Researcher: The target is a MarR family winged helix-turn-helix transcriptional regulator from an unclassified Microbacterium.

Target sequence: MREETRAEGIDRDRRAPDAAGADDADRNAAGADDADRDAAVHELEAEFSALFVRARKAIAEAANAVSPGLQPGAYKVFTTIARRSGCTLSALADELGLDKGQLSRAVTELEGLGLVSRTPDPDDRRAQLLALTEHGSAQLSAAQTGRRRAMDASLSTWPVQDIRHLSRLLHALSGGLERHPAS

Starting minibinder: SEKDENIEKYEKELRTAMYALAKDRSKKGKKTFVDTQRDLIKKYNISKSDARLVKIQLKIGWFNENVYFSEPGKDGETFFDILDEANEEVLKDQ

Modelled complex:
Amino acid sequence: MREETRAEGIDRDRRAPDAAGADDADRNAAGADDADRDAAVHELEAEFSALFVRARKAIAEAANAVSPGLQPGAYKVFTTIARRSGCTLSALADELGLDKGQLSRAVTELEGLGLVSRTPDPDDRRAQLLALTEHGSAQLSAAQTGRRRAMDASLSTWPVQDIRHLSRLLHALSGGLERHPAS
Amino acid sequence: SEKDENIEKYEKELRTAMYALAKDRSKKGKKTFVDTQRDLIKKYNISKSDARLVKIQLKIGWFNENVYFSEPGKDGETFFDILDEANEEVLKDQ
């Protein structure tokens, strides 16, 4: 016969079982639910930790696919320029929350790799507009296509309902954390 | 709710300590962070599960701010390892 394990050390947060009855089994069930909850949150924490490791590696791989040795920071600047073609250095610095020195170094690296170009702003001769070169656009398109294929391959074995369920849970987690602090 | 307000205060003060730890990752800096977290948990009566959830939130925020501009193994995963070790040390006491 298996011994029952009593969960101790977890604060109670629900007292409804005590109000319904003073059964030791009810209190042990509530304690076991607290221990199960703590274990589940611990598992979730571990999954986020693993996700961060994989995401960082994926970013480094994407940067390297655009150009060997391209740093993640320069890659972020590069993709932002692609989205905001014809923007100024100042506008990029504001959007990315970077000081101009950090941004200038990244842009210089991208120029040196033939990925971006500067042209004078016809409306403000002191400003320069940033855009992808033809080479930069081709490299970005190839890198994004490869990553999209890899993502599709990973999800191809999932039932659509599981993908949607995960999306709903992540949304609730973000909304719950946001509403919880704001309430 | 009072519990929600306490978690919010905990999160804000722990975030400040986390950014201080990011700037001083020595044994002294880690000990200061562990002591601070332990004190905040007592001050705000934070459960183990809530402490873990807040750590997830803080890591998400750190990741969003730093993933592109920190070197792997220096400011990224190594910093999260330090946070994890500190959190586990603190939670053993509960």
């Amino acid at each position: 016969m298996r011994e029952e394990t009593r969960a101790e050390g977890i604060d109670r947060d629900r007292r409804a079982p005590d109000a319904a009855g003073a059964d030791d089994a009810d209190r042990n069930a509530a304690g076991a639910d607290d221990a199960d909850r703590d274990a589940a949150v611990h598992e979730l924490e571990a999954e986020f930790s693993a996700l961060f490791v994989r995401a960082r590696k994926a970013i480094a791989e994407a940067a390297n696919a655009v150009s060997p040795g391209l740093q993640p920071g320069a890659y972020k600047v590069f993709t932002t320029i692609a989205r905001r073609s014809g923007c100024t250095l100042s506008a990029l610095a504001d959007e990315l929350g970077l000081d101009k020195g950090q941004l200038s170094r990244a842009v210089t690296e991208l120029e040196g790799l033939g990925l971006v170009s500067r042209t004078p702003d016809p409306d403000d001769r002191r400003a320069q507009l940033l855009a992808l070169t033809e080479h930069g656009s081709a490299q970005l398109s190839a890198a994004q296509t490869g990553r999209r294929r890899a993502m599709d391959a990973s999800l191809s074995t999932w039932p659509v309902q599981d993908i949607r369920h995960l999306s709903r849970l992540l949304h609730a987690l973000s909304g719950g954390l946001e509403r919880h602090p704001a309430s | 709710s009072e519990k929600d307000e306490n978690i919010e205060k905990y999160e804000k003060e722990l975030r400040t300590a986390m950014y201080a730890l990011a700037k001083d990752r020595s044994k002294k800096g880690k000990k200061t962070f562990v002591d601070t977290q332990r004190d905040l948990i007592k001050k705000y009566n934070i459960s183990k599960s809530d402490a873990r959830l807040v750590k997830i939130q803080l890591k998400i925020g750190w990741f969003n701010e730093n993933v592109y501009f920190s070197e792997p193994g220096k400011d990224g995963e190594t910093f999260f390892d330090i946070l994890d070790e500190a959190n586990e040390e603190v939670l053993k006491d509960q």

Modeller: The structures and binding effects here are model predictions, so experiments might show something different.

Researcher: With the starting binder as our template, does Arg52Asp undermine what it already does well?

Modeller: Yes, predicted binding weakens. Arg52, in the binder's third helix, forms salt bridges with target Asp38 and Glu45 and lies against Val41 and His42. Aspartate keeps only a hydrogen bond to His42, the binder shifts, and its Ile60 leaves target Phe48. A short, negative side chain probably suits this acidic patch poorly.

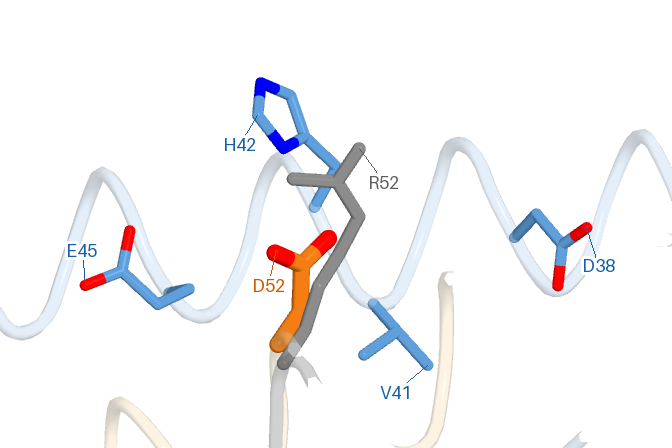
Arg52Asp, with the old side chain gray, the new one orange, and target Asp38, Val41, His42 and Glu45 blue. Dashes in these pictures mark polar contacts in a single prediction; only those that persist from model to model count as bonds in the text.

Researcher: Before I order Tyr68Ala, does it hurt binding?

Modeller: Yes, predicted binding suffers badly. This binder loop tyrosine rests against target Ile59, Pro72 and Lys76, while its backbone hydrogen-bonds to that of Gly73. With alanine, the binder cannot be placed reliably, suggesting that the ring anchors the loop.

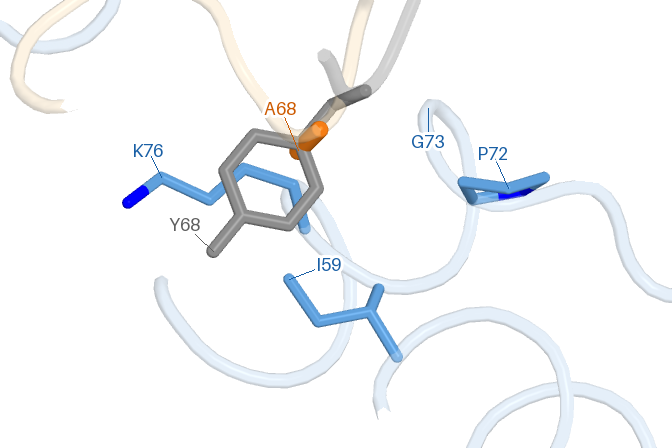
Tyr68Ala beside target Ile59, Pro72, Gly73 and Lys76.

Researcher: Would the Val67Leu design be preferred over the template?

Modeller: No, the template is predicted to bind far better. In the same loop, Val67 nestles against target Arg56 and Ile59, with a backbone hydrogen bond to Arg56. Leucine leaves the binding arrangement uncertain. It is also hydrophobic, but may be too long for this spot.

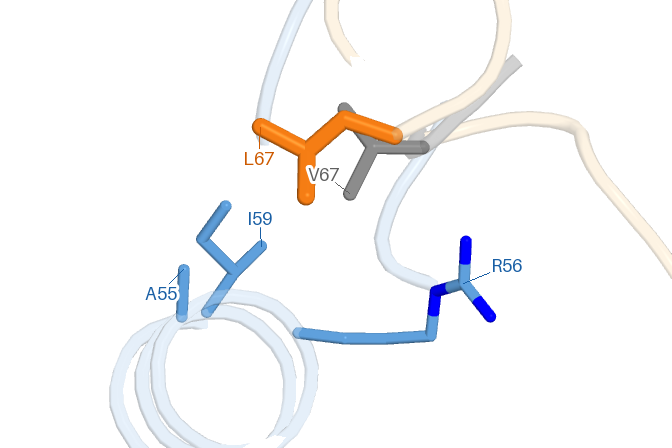
Val67Leu near target Ala55, Arg56 and Ile59.

Researcher: Does Val67Met undermine the template's hold?

Modeller: Yes, the modelled hold is weaker. Methionine still meets target Ile59 but loses the packing and hydrogen bond with Arg56. Both longer replacements fare worse, so the loop probably favors valine's compact, branched shape.

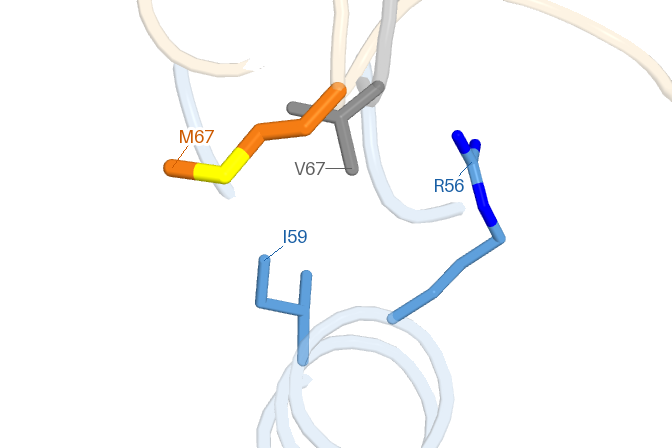
Val67Met with target Arg56 and Ile59.

Researcher: Before Ile56Thr goes on the order sheet, does it cost any affinity?

Modeller: Yes, a great deal in the prediction. Ile56, in the binder's third helix, sits against target Leu44, Glu45 and Phe48. Threonine yields no dependable complex, plausibly because a smaller, polar side chain covers this largely hydrophobic surface poorly.

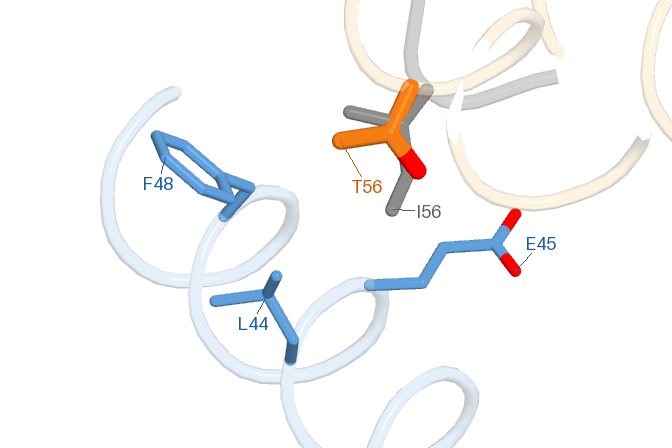
Ile56Thr alongside target Leu44, Glu45 and Phe48.

Researcher: Would Phe80Val be the better choice for engaging the target?

Modeller: No, the template is expected to bind better. Phe80 reaches from the binder's fourth helix to target Phe52. Valine makes no lasting contact, the binder moves, and its Lys59 also loses touch with that ring. Valine may be a poor substitute for a broad aromatic face.

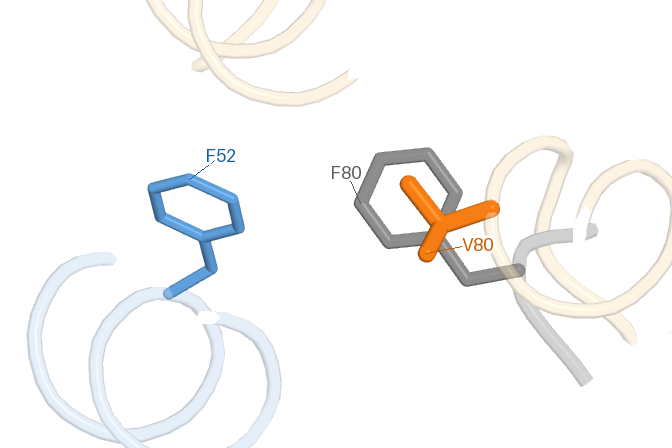
Phe80Val and target Phe52.

Researcher: Does Asp4Ala undermine what the template does well?

Modeller: No, it builds on it, with better predicted binding. In the binder's first helix, Asp4 only grazes target Ser183, and alanine only grazes Glu178. The binder repositions, gaining a hydrogen bond from its Ser49 and a salt bridge from its Asp50, both to target Arg37, while its Val67 loses the backbone hydrogen bond to target Arg56. The benefit may therefore be indirect. This design becomes the template.

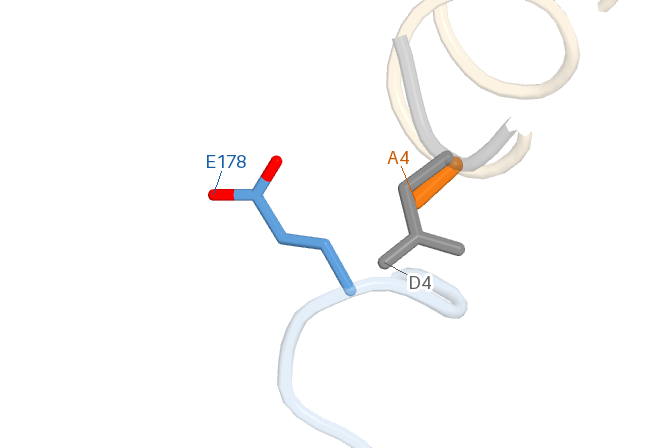
Asp4Ala near target Glu178, with the old binder laid onto the new pose.

Researcher: If I order Phe80Ile on that template, does binding suffer?

Modeller: Yes, the computed loss is large. Isoleucine still touches target Phe52, as phenylalanine does. Binder Lys59 gains a hydrogen bond to target Ser49, but binder Asp50 loses its salt bridge to target Arg37. Taken with valine, this suggests that hydrophobic contact alone cannot replace the aromatic ring.

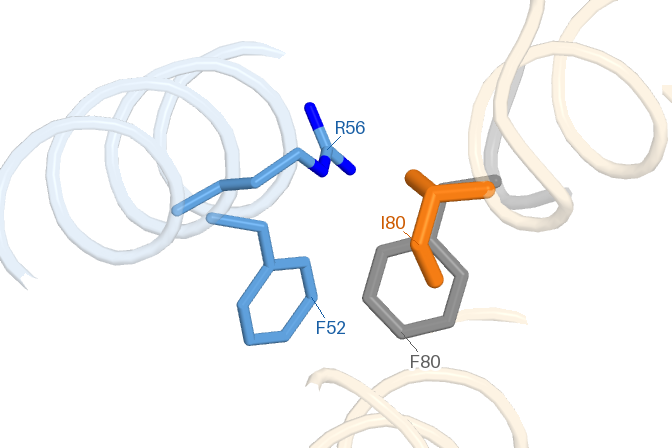
Phe80Ile near target Phe52 and Arg56, with the old binder laid onto the new pose.

Researcher: Would Phe69Val be preferred over the template?

Modeller: No, the template binds far better in the model. Phe69, in the binder loop, lies across target Gly73, Lys76 and Leu98. Valine gives these up and has only a backbone hydrogen bond to target Arg56, which apparently cannot make up for the surface the ring covers.

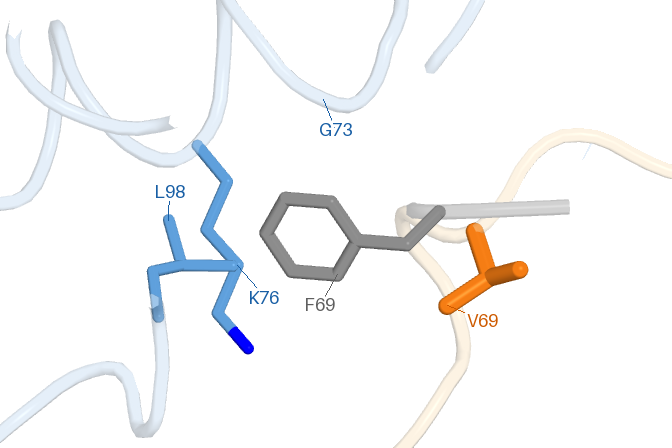
Phe69Val with target Gly73, Lys76 and Leu98.

Researcher: Does Leu53Lys undermine the template's binding?

Modeller: Yes, it is predicted to. Either side chain reaches target Val41 from the binder's third helix. With the swap, binder Lys48 meets target Asp38 and binder Lys59 hydrogen-bonds to target Ser49, but binder Ser49 and Asp50 both let go of target Arg37. A new positive charge near that arginine may be responsible.

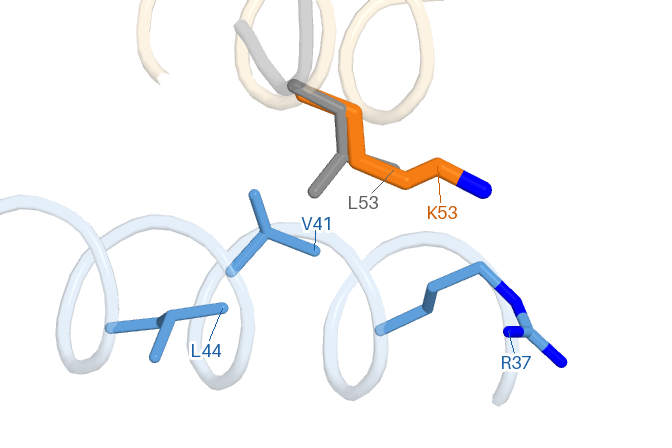
Leu53Lys beside target Arg37, Val41 and Leu44.

Researcher: Before I add Lys59Val to the order, does it hurt binding?

Modeller: Yes, predicted binding falls sharply. Lys59, also in the binder's third helix, leans on target Phe52, and with valine no trustworthy placement emerges. Lysine's long hydrocarbon stem may cover the ring in a way valine cannot, and valine is also less favorable in helices.

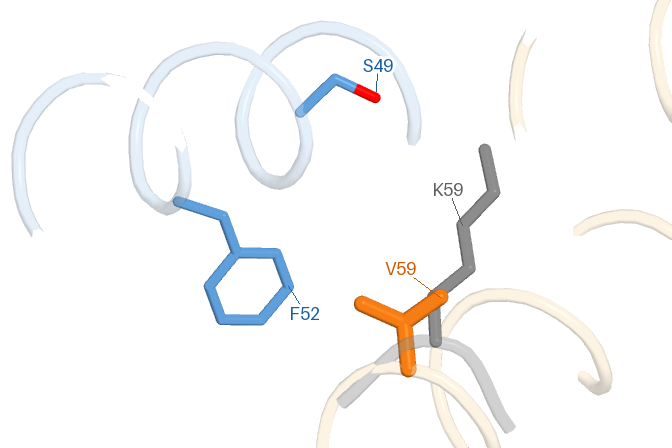
Lys59Val near target Ser49 and Phe52.

Researcher: Would Tyr68Ala be preferred now that the template carries Asp4Ala?

Modeller: No, the template is again predicted to bind far better. Here alanine keeps the backbone hydrogen bond with target Gly73 and contact with Lys76, but loses Ile59 and Pro72. Binder Val67 also parts from target Ile59. Since the backbone bond survives, the missing ring is the likely cause.

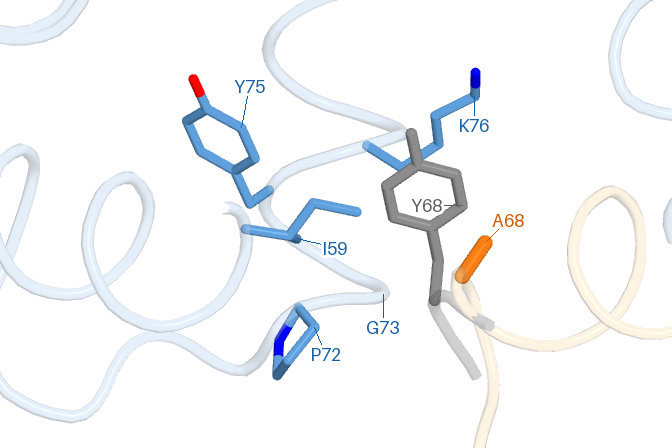
Tyr68Ala among target Ile59, Pro72, Gly73, Tyr75 and Lys76.

Researcher: Does Glu11Lys undermine what the template has?

Modeller: No, it improves the modelled binding. Glu11, in the binder's first helix, has no persistent target contact, and lysine merely brushes target Gly176, so the contacts do not explain the gain. The charge reversal might suit a target that is acidic overall. The swap joins Asp4Ala in the template.

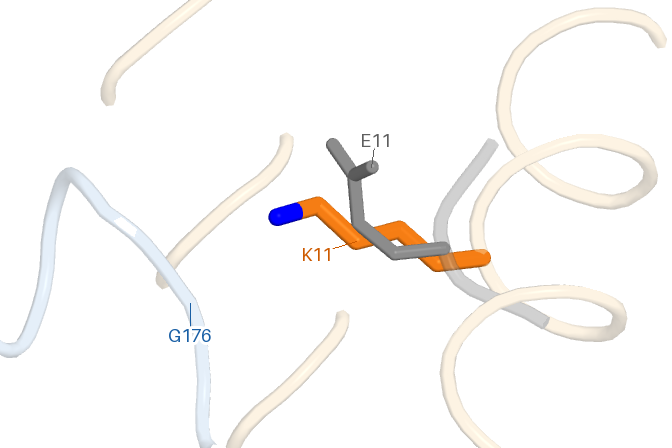
Glu11Lys and target Gly176.

Researcher: Before I order Gln57Pro, should I expect binding to suffer?

Modeller: No, it is predicted to be essentially neutral. Gln57, in the binder's third helix, touches target Leu173 and Leu177 and hydrogen-bonds to the Leu173 backbone. Proline keeps only the packing against Leu173, which gains binder Ile56 as a neighbor and loses binder Ile60. Binder Arg52 and Lys55 also lose packing against target Val41 and Glu45, respectively. The contacts do not explain this tolerance, especially as proline usually strains a helix. The template keeps glutamine.

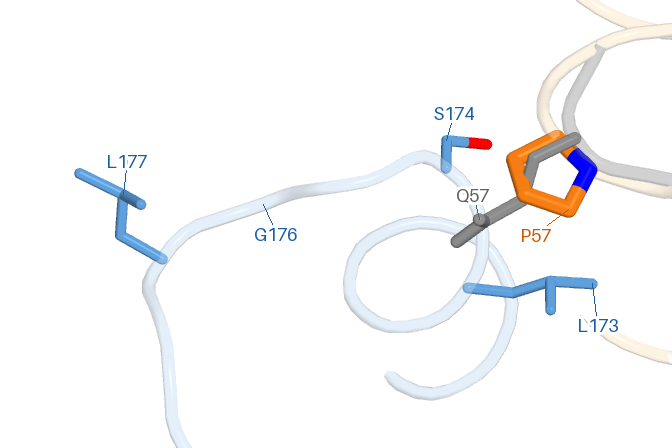
Gln57Pro alongside target Leu173, Ser174, Gly176 and Leu177.

Researcher: Would the Ser70Glu design be preferred for engaging the target?

Modeller: Yes, it is predicted to bind better. Ser70, in the binder loop, hardly reaches target Arg56, whereas glutamate forms a salt bridge with it. Binder Val67 stops resting against that arginine, but the new charge pair seems to outweigh the loss. The swap is kept.

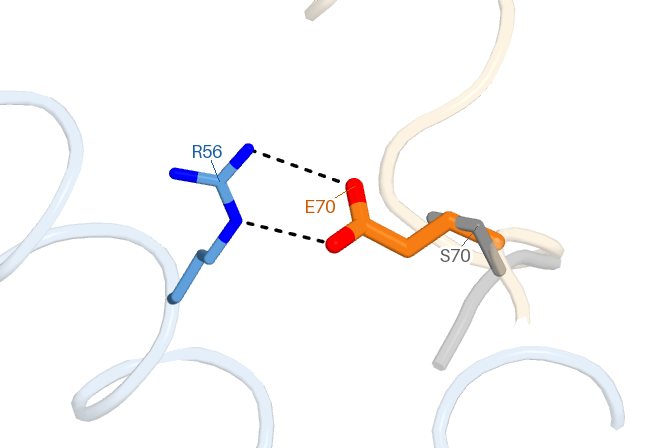
Ser70Glu with target Arg56.

Researcher: Which design comes out best overall?

Modeller: The one combining Asp4Ala, Glu11Lys and Ser70Glu. It is predicted to bind far better than the start, and its interface is modelled with confidence.

Final sequence: SEKAENIEKYKKELRTAMYALAKDRSKKGKKTFVDTQRDLIKKYNISKSDARLVKIQLKIGWFNENVYFEEPGKDGETFFDILDEANEEVLKDQ

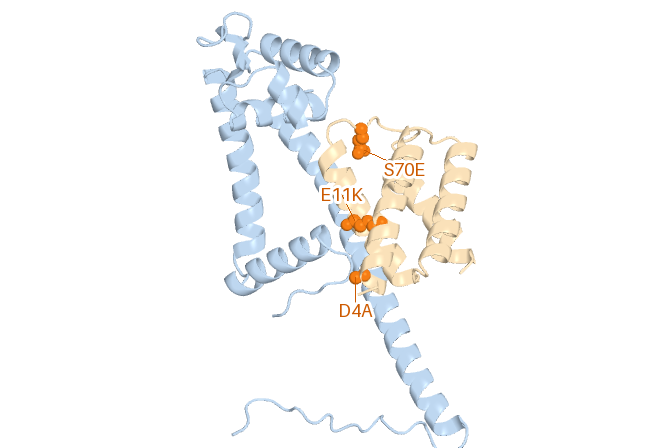
The final complex, with the target pale blue, the binder pale orange, and the side chains from Asp4Ala, Glu11Lys and Ser70Glu as orange spheres.

Researcher: What does this target want from a binder?

Modeller: The predictions favor a closely fitted hydrophobic center. That means isoleucine at binder position 56 against target Leu44 and Phe48, with the long Lys59 and aromatic Phe80 of the binder around target Phe52. In the binder loop, they favor compact Val67 against target Ile59, and the rings of Tyr68 and Phe69 over the target surface around Pro72, Gly73, Lys76 and Leu98.

Around that center they favor complementary charges: binder Arg52 by target Glu45, binder Asp50 by target Arg37, and binder Glu70 by target Arg56. Alanine at binder position 4 and lysine at 11 are preferred to the acidic originals, though neither makes much direct contact.

In the binder, the predictions argue against trading those aromatic rings for smaller aliphatic groups, lengthening Val67, shortening Lys59, putting a small polar residue at 56, or placing a negative charge at 52 or a positive one at 53.